# Reshaping a nanobody against a Spartobacteria protease

The starting design was a 118-residue nanobody, modelled against a helical patch and a neighbouring strand of a Zn-dependent protease from unclassified Spartobacteria.

Target, possibly a single domain of the protein: MKFDGDINAPFSHLLRLAEDELLDTLTALPAEICETLRSVPVILEEFPSPEALDDGIADDQLGVFEGGTTADSGIPQPPRIVLWLGNLWDMCEADEAAYREEVRVTLLHEFGHFLGWDEADLFDRGLE

Starting nanobody: EVQLVESGGGLVQPGGSLRLSCAASGYTSSILSQGWYRQAPGKGREFVAAIIIGDFKIYADSVKGRFTISRDNSKNTVYLQMNSLRAEDTAVYYCAARYPGKSSEQYWGQGTQVTVSS

Here is the predicted structure of the unmutated complex.
């Protein structure tokens, strides 16, 4: 059977899976890139807050990068990444492996934005 | 096996600050993540913040911008600096640590009470 847990897995379970994937994804990066990314907080939410929706975040959005990139200096807002784990889980239909892959892809996209990479750069790197 | 000891809880007024400490001892060299969860009366335990290997920090949305997690590697101690405290931050705060591999086994401290009240 492909699913061992409930369709609506508790948020704590989603957090543990995301933690595992964050470790695997981040430590596979070159050491210089990993050092650069250490200062970027990752905010984990289940679903976008009402405030985020008012700011234009879609209710099914997977992640966002906010703040300045490595190419910018003097940015008044520090960089951060938000991942919406409930939305990631919902699109993966309670498949833990698919969920972890989608966390990885979304995380790398948002870190890529921090690093100044465009969508073609991310695609050429395999989004793996 | 790791042992976790929390400290730094107490009573504070809204808008105040506290700093929690979590000292790890025993088998600490392979800890994947160390962080904080909290449990308010009548509620389940909820994630607050964690540091994973490589010094990457993750936070719950409810505490972003107010809480900062940090680590002193020389003392195997993780800190939670809590600023702009609100009544809804009142909870028992538990330190937790996870090792990679075999199971999602999580080790817990005994908890420290944080009470935010005017």
């Amino acid at each position: 059977m492909k699913f061992d847990g409930d369709i609506n897995a508790p948020f704590s379970h989603l957090l543990r899976l995301a933690e595992d994937e964050l470790l695997d994804t981040l430590t596979a990066l070159p050491a210089e890139i990993c050092e650069t990314l250490r200062s970027v907080p990752v905010i984990l939410e289940e679903f976008p807050s009402p405030e985020a929706l008012d700011d234009g975040i879609a209710d099914d959005q997977l992640g966002v990068f906010e703040g300045g990139t490595t190419a910018d200096s003097g940015i008044p807002q520090p960089p951060r990444i938000v991942l919406w784990l409930g939305n990631l889980w919902d699109m993966c239909e309670a498949d833990e492996a698919a969920y972890r892959e989608e966390v990885r892809v979304t995380l790398l996209h948002e870190f890529g934005h921090f690093l100044g990479w465009d969508e073609a750069d991310l695609f050429d790197r395999g989004l793996e | 096996e790791v042992q976790l000891v929390e400290s730094g809880g107490g009573l504070v007024q809204p808008g105040g600050s506290l700093r929690l400490s979590c000292a790890a001892s025993g088998y600490t060299s392979s800890i994947l993540s160390q962080g904080w969860y909290r449990q308010a009366p009548g509620k389940g335990r909820e994630f607050v913040a964690a540091i994973i290997i490589g010094d990457f920090k993750i936070y719950a949305d409810s505490v972003k911008g107010r809480f900062t997690i940090s680590r002193d590697n020389s003392k195997n101690t993780v800190y939670l600096q809590m600023n702009s405290l609100r009544a809804e931050d009142t909870a028992v705060y538990y330190c937790a640590a996870r090792y990679p591999g075999k199971s999602s086994e999580q080790y817990w401290g005994q908890g420290t009470q944080v009470t935010v009240s005017s």

Numbering runs sequentially along each chain and follows no antibody scheme. All structures and binding effects here came from computation, not measurement.

The nanobody's CDR2 lay along the target strand, with Lys57 and Tyr59 making backbone hydrogen bonds to it. Nearby, binder Phe56 sat among target Leu26, Cys34, Leu37 and Arg38. From CDR3, Arg98 formed salt bridges with target Glu19 and Asp20, while CDR1 and the framework added further contacts.

Each step applied one or more swaps to the template, meaning the best design so far.

## 1. L32F+I58V

With L32F+I58V, the modelled interface deteriorated sharply. Binder Leu32 had rested on target Leu23, and binder Ile58 on target Glu19 and Leu44. The variant had no reliable pose, so crowding by the new ring and lost reach from the shorter valine are only possibilities.

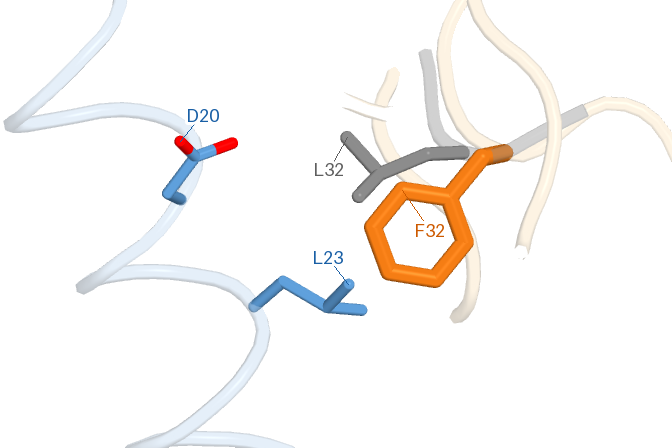
L32F overlaid on the template's pose near target Asp20 and Leu23, with the old side chain gray, the new one orange and target residues blue. Throughout, dashed lines are the polar contacts of just the one model drawn; some don't hold up in repeat predictions, and the text doesn't count them.

## 2. S33Y+F56I

S33Y+F56I caused a large deterioration in the model. Binder Ser33 had hydrogen-bonded to target Glu19, and Phe56 had covered a mostly hydrophobic patch. Tyrosine may have been too bulky, or isoleucine too small, but no dependable structure emerged to decide.

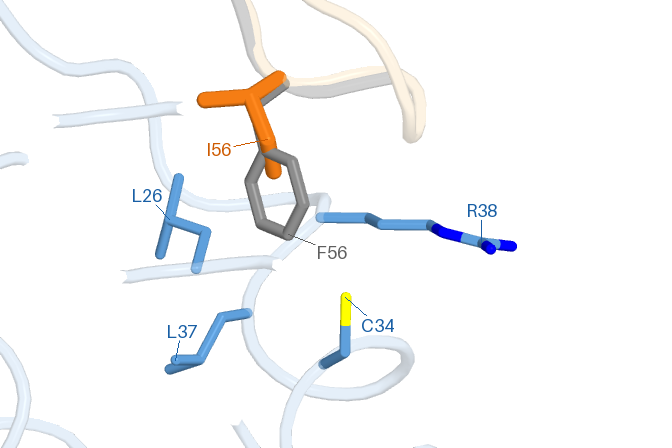
F56I overlaid on the template's pose, with target Leu26, Cys34, Leu37 and Arg38.

## 3. K57R+R98Y

The modelled interface deteriorated badly under K57R+R98Y, leaving the pose uncertain. Binder Lys57 had bonded to target Val42 through its backbone, which arginine could also do. Tyrosine, however, lacks the charge Arg98 offered target Glu19 and Asp20, making it the likelier, though unproven, cause.

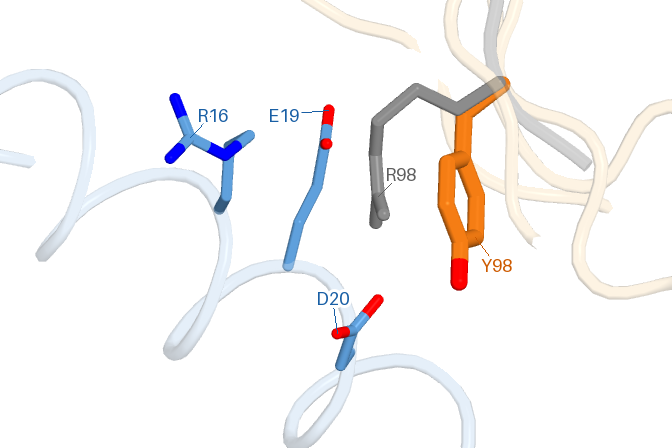
R98Y overlaid on the template's pose, with target Arg16, Glu19 and Asp20.

## 4. G54L

G54L alone made the modelled interface deteriorate severely. The backbone of binder Gly54, in CDR2, had hydrogen-bonded to target Arg38, and the variant could not be placed with confidence. Glycine allows tight spaces and unusual backbone angles, either of which might have excluded leucine.

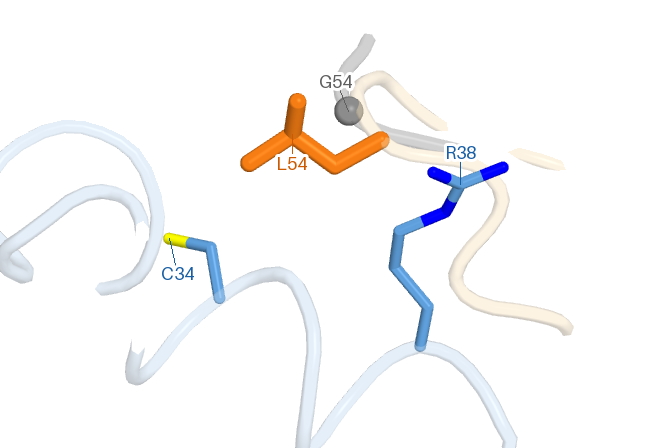
G54L beside target Cys34 and Arg38.

## 5. A50M+G54L

A50M+G54L also brought a steep deterioration, with no settled pose. Binder Ala50, in CDR2, had only grazed target Glu19. A longer methionine there did not rescue G54L, and its own effect remained unknown.

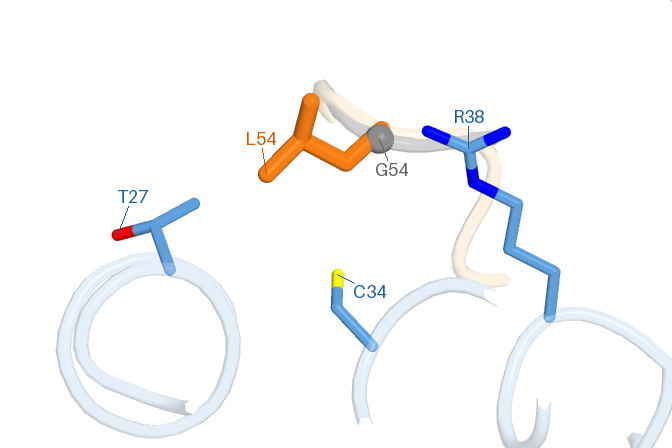
G54L overlaid on the template's pose, with target Thr27, Cys34 and Arg38.

## 6. F56W

After F56W, the modelled interface deteriorated, though less drastically. Tryptophan kept the binder position aromatic, but its larger ring may have fitted poorly between target Leu26 and Leu37. The pose was too uncertain to confirm this.

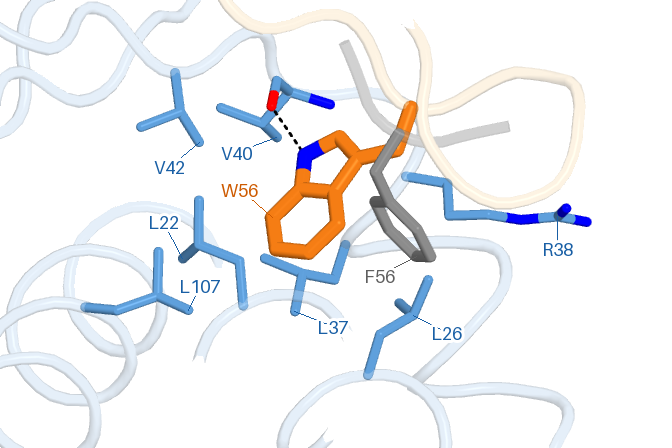
F56W among target Leu22, Leu26, Leu37, Arg38 and Val42.

## 7. F56Q+I58L

Pairing the swaps F56Q+I58L made the modelled interface deteriorate greatly, and no trustworthy pose remained. Glutamine put a polar amide where the binder's ring had met target leucines, plausibly a costly exchange. Any effect of the milder swap beside target Leu44 could not be separated.

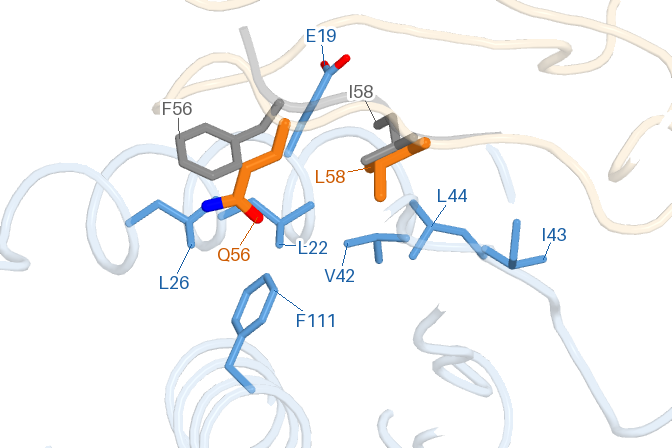
F56Q+I58L overlaid on the template's pose, with target Glu19, Leu22, Leu26, Val42 and Leu44.

## 8. I58L+Q106D

With I58L+Q106D, the modelled interface improved, and this variant became the template. Binder Leu58 kept isoleucine's contacts with target Glu19 and Leu44 and also reached Leu22 and Val42. In CDR3, where Gln106 had lacked a steady partner, Asp106 formed a salt bridge with target Arg16.

These gains apparently outweighed binder Ile52 losing target Glu19 and binder Arg98 lying near the like-charged Arg16. Neither swap can take sole credit, but the result points to F56Q as the problem in step 7.

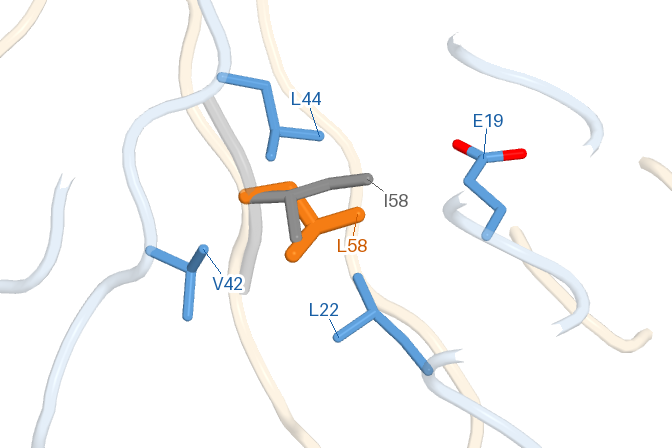
I58L with target Glu19, Leu22, Val42 and Leu44.

## 9. I52L

I52L improved the modelled interface and was carried forward. In CDR2, Ile52 had leaned on target Leu22, whereas Leu52 met Glu19 and Leu23. Its binder neighbour Ile53 loosened against Leu23. Moving the side chain's branch outward probably suited this face of the helix.

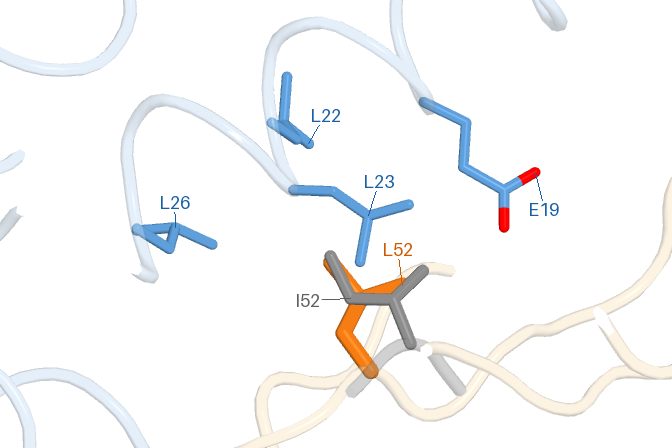
I52L with target Glu19, Leu22, Leu23 and Leu26.

## 10. R98H

A large deterioration followed R98H, and the model found no convincing pose. Binder Arg98 had bridged target Glu19 and Asp20. Histidine, shorter and mostly neutral, was unlikely to replace those salt bridges.

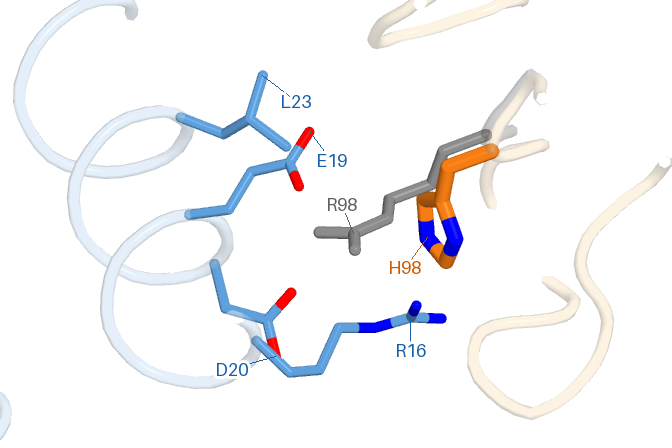
R98H overlaid on the template's pose, with target Arg16, Glu19, Asp20 and Leu23.

## 11. I53L

I53L left the modelled interface about level and was not kept. Binder Ile53 had only brushed target Leu23 and Thr27, while Leu53 settled against Leu23, and binder Ser103 gained packing against target Arg16. Losses may have cancelled this: binder Leu52 and Phe56 let go of target Leu23 and Leu37 respectively, and binder Asp61 lost a backbone hydrogen bond to target Leu44.

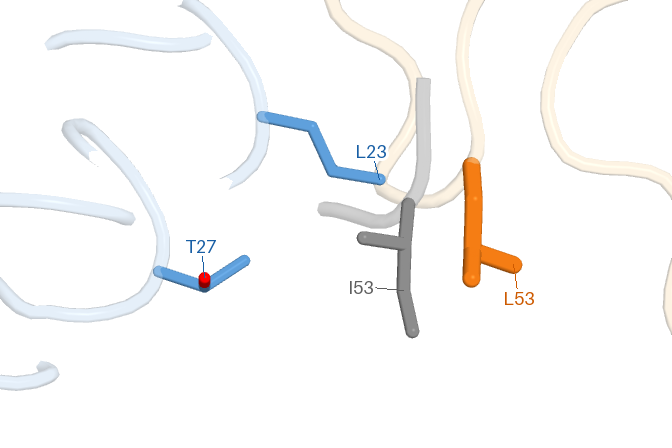
I53L beside target Leu23 and Thr27.

## 12. R98K

Under R98K, the modelled interface deteriorated sharply. Binder Lys98 kept the salt bridge to target Asp20 but lost the one to Glu19, along with packing against Arg16 and Glu19. Charge alone seemed insufficient, probably because arginine's broad guanidinium group can span two acids more readily than lysine's amine.

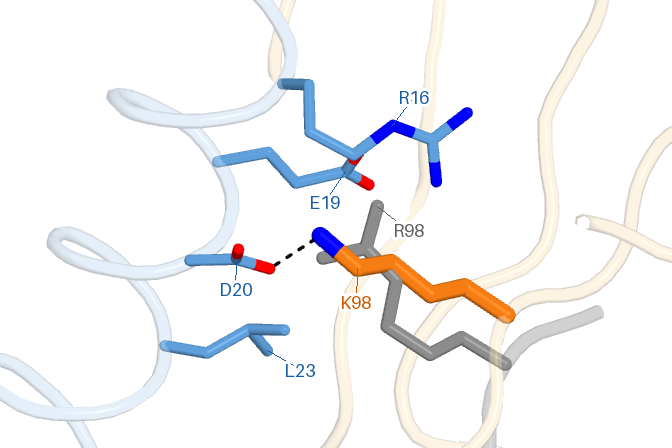
R98K with target Arg16, Glu19, Asp20 and Leu23.

## 13. K57T+S103P

K57T+S103P improved the modelled interface and gave a new template. Binder Thr57 retained the backbone bond to target Val42, while Pro103, in CDR3, gave up serine's backbone hydrogen bond to target Arg16. The contacts do not explain the gain. Threonine's preference for strands or proline's stiffening of the loop might have helped.

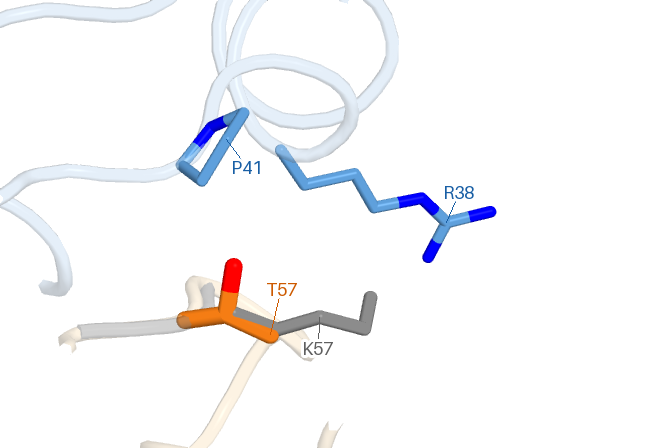
K57T near target Arg38 and Pro41.

## 14. G54R+F56P

The modelled interface deteriorated heavily with G54R+F56P, and the binder's placement became unclear. Binder Gly54 had sat at the edge of target Arg38, where arginine would add bulk and like charge. Proline removed the Phe56 ring, which by then also touched target Phe111, and may have distorted CDR2.

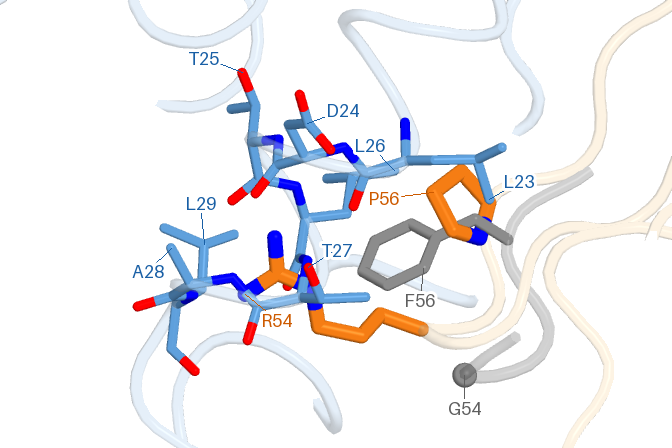
G54R+F56P overlaid on the template's pose, with target residues Leu23 through Leu29.

## 15. L32I+Q34N

L32I+Q34N, both in CDR1, made the modelled interface deteriorate. Binder Ile32 touched target Leu23 as leucine had, and neither Gln34 nor Asn34 engaged the target steadily. The contacts therefore offered no explanation.

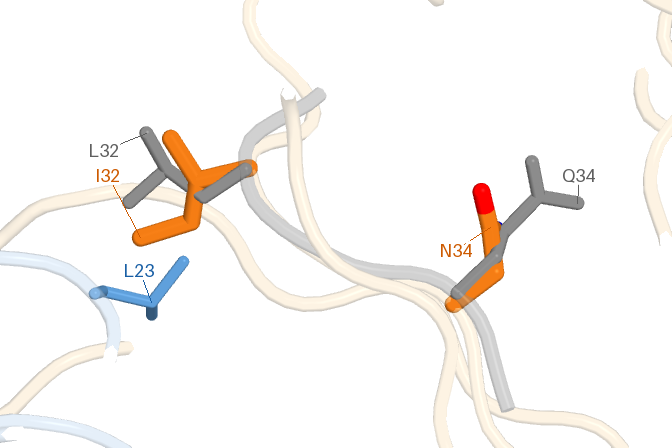
L32I+Q34N with target Leu23.

## 16. I53L

Tried on the newer template, I53L again left the modelled interface essentially unchanged and was dropped. This time binder Leu53 rested on target Thr27, which isoleucine had only skimmed. A closer contact here brought no clear predicted benefit.

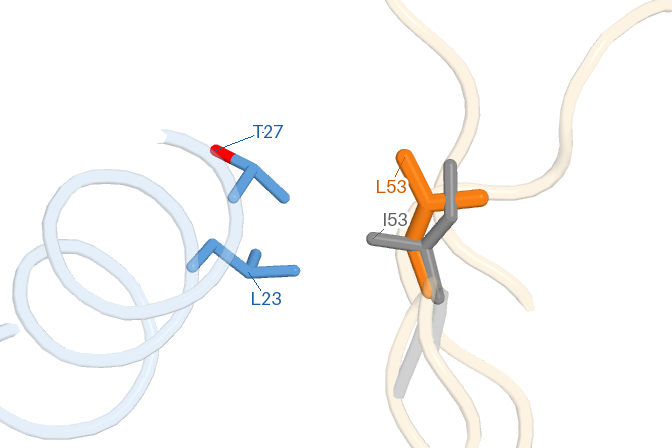
I53L with target Leu23 and Thr27.

## 17. T57I+D106Y

With T57I+D106Y, the modelled interface deteriorated. Binder Ile57 kept its backbone bond and added contact with target Pro41, and binder Asp61 picked up target Ile43. But binder Tyr106 merely lay against target Arg16, where aspartate had made a salt bridge. Binder Ser33 and Leu52 also lost target Glu19, and binder Leu58 lost target Leu44. The missing charge pair is a plausible cause, though it was not isolated.

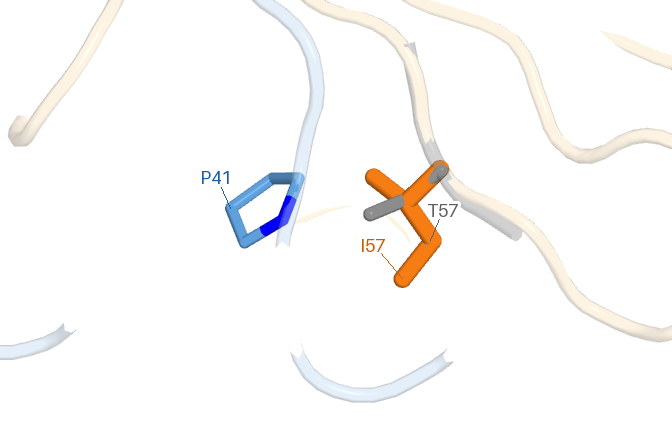
T57I beside target Pro41.

## What this target wants from a binder

The best design was the template from step 13, carrying I52L+K57T+I58L+S103P+Q106D. Its interface was confidently modelled and greatly improved over the start.

Final nanobody: EVQLVESGGGLVQPGGSLRLSCAASGYTSSILSQGWYRQAPGKGREFVAAILIGDFTLYADSVKGRFTISRDNSKNTVYLQMNSLRAEDTAVYYCAARYPGKPSEDYWGQGTQVTVSS

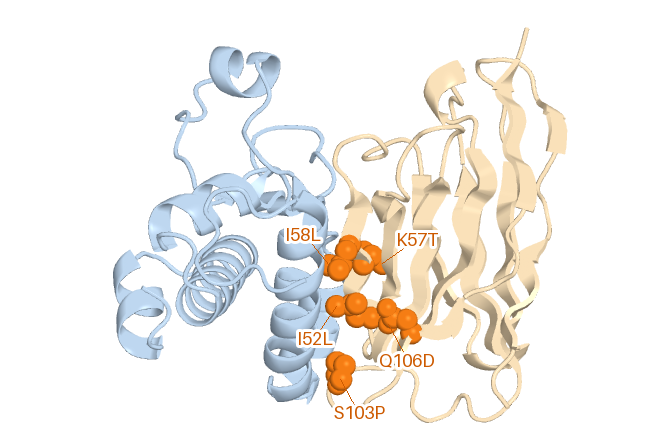
The final complex, with the target pale blue, the binder pale orange and side chains that differ from the start as orange spheres.

The predictions favored a binder whose backbone at positions 57 and 59 paired with the target strand at Val42 and Leu44. Around that pairing they favored well-fitted hydrophobic side chains: Phe56 in the patch around target Leu26 and Leu37, Leu52 against target Leu22 and Leu23, and Leu58 against target Val42 and Leu44.

On the charged side, they favored binder Arg98 spanning target Glu19 and Asp20, with Asp106 facing target Arg16. Leu58 and Asp106 were gained as a pair, as were Thr57 and Pro103, so their individual worth stayed uncertain.

The predictions argued against replacing binder Arg98 or Phe56, even with close relatives, and against a bulky residue in place of Gly54.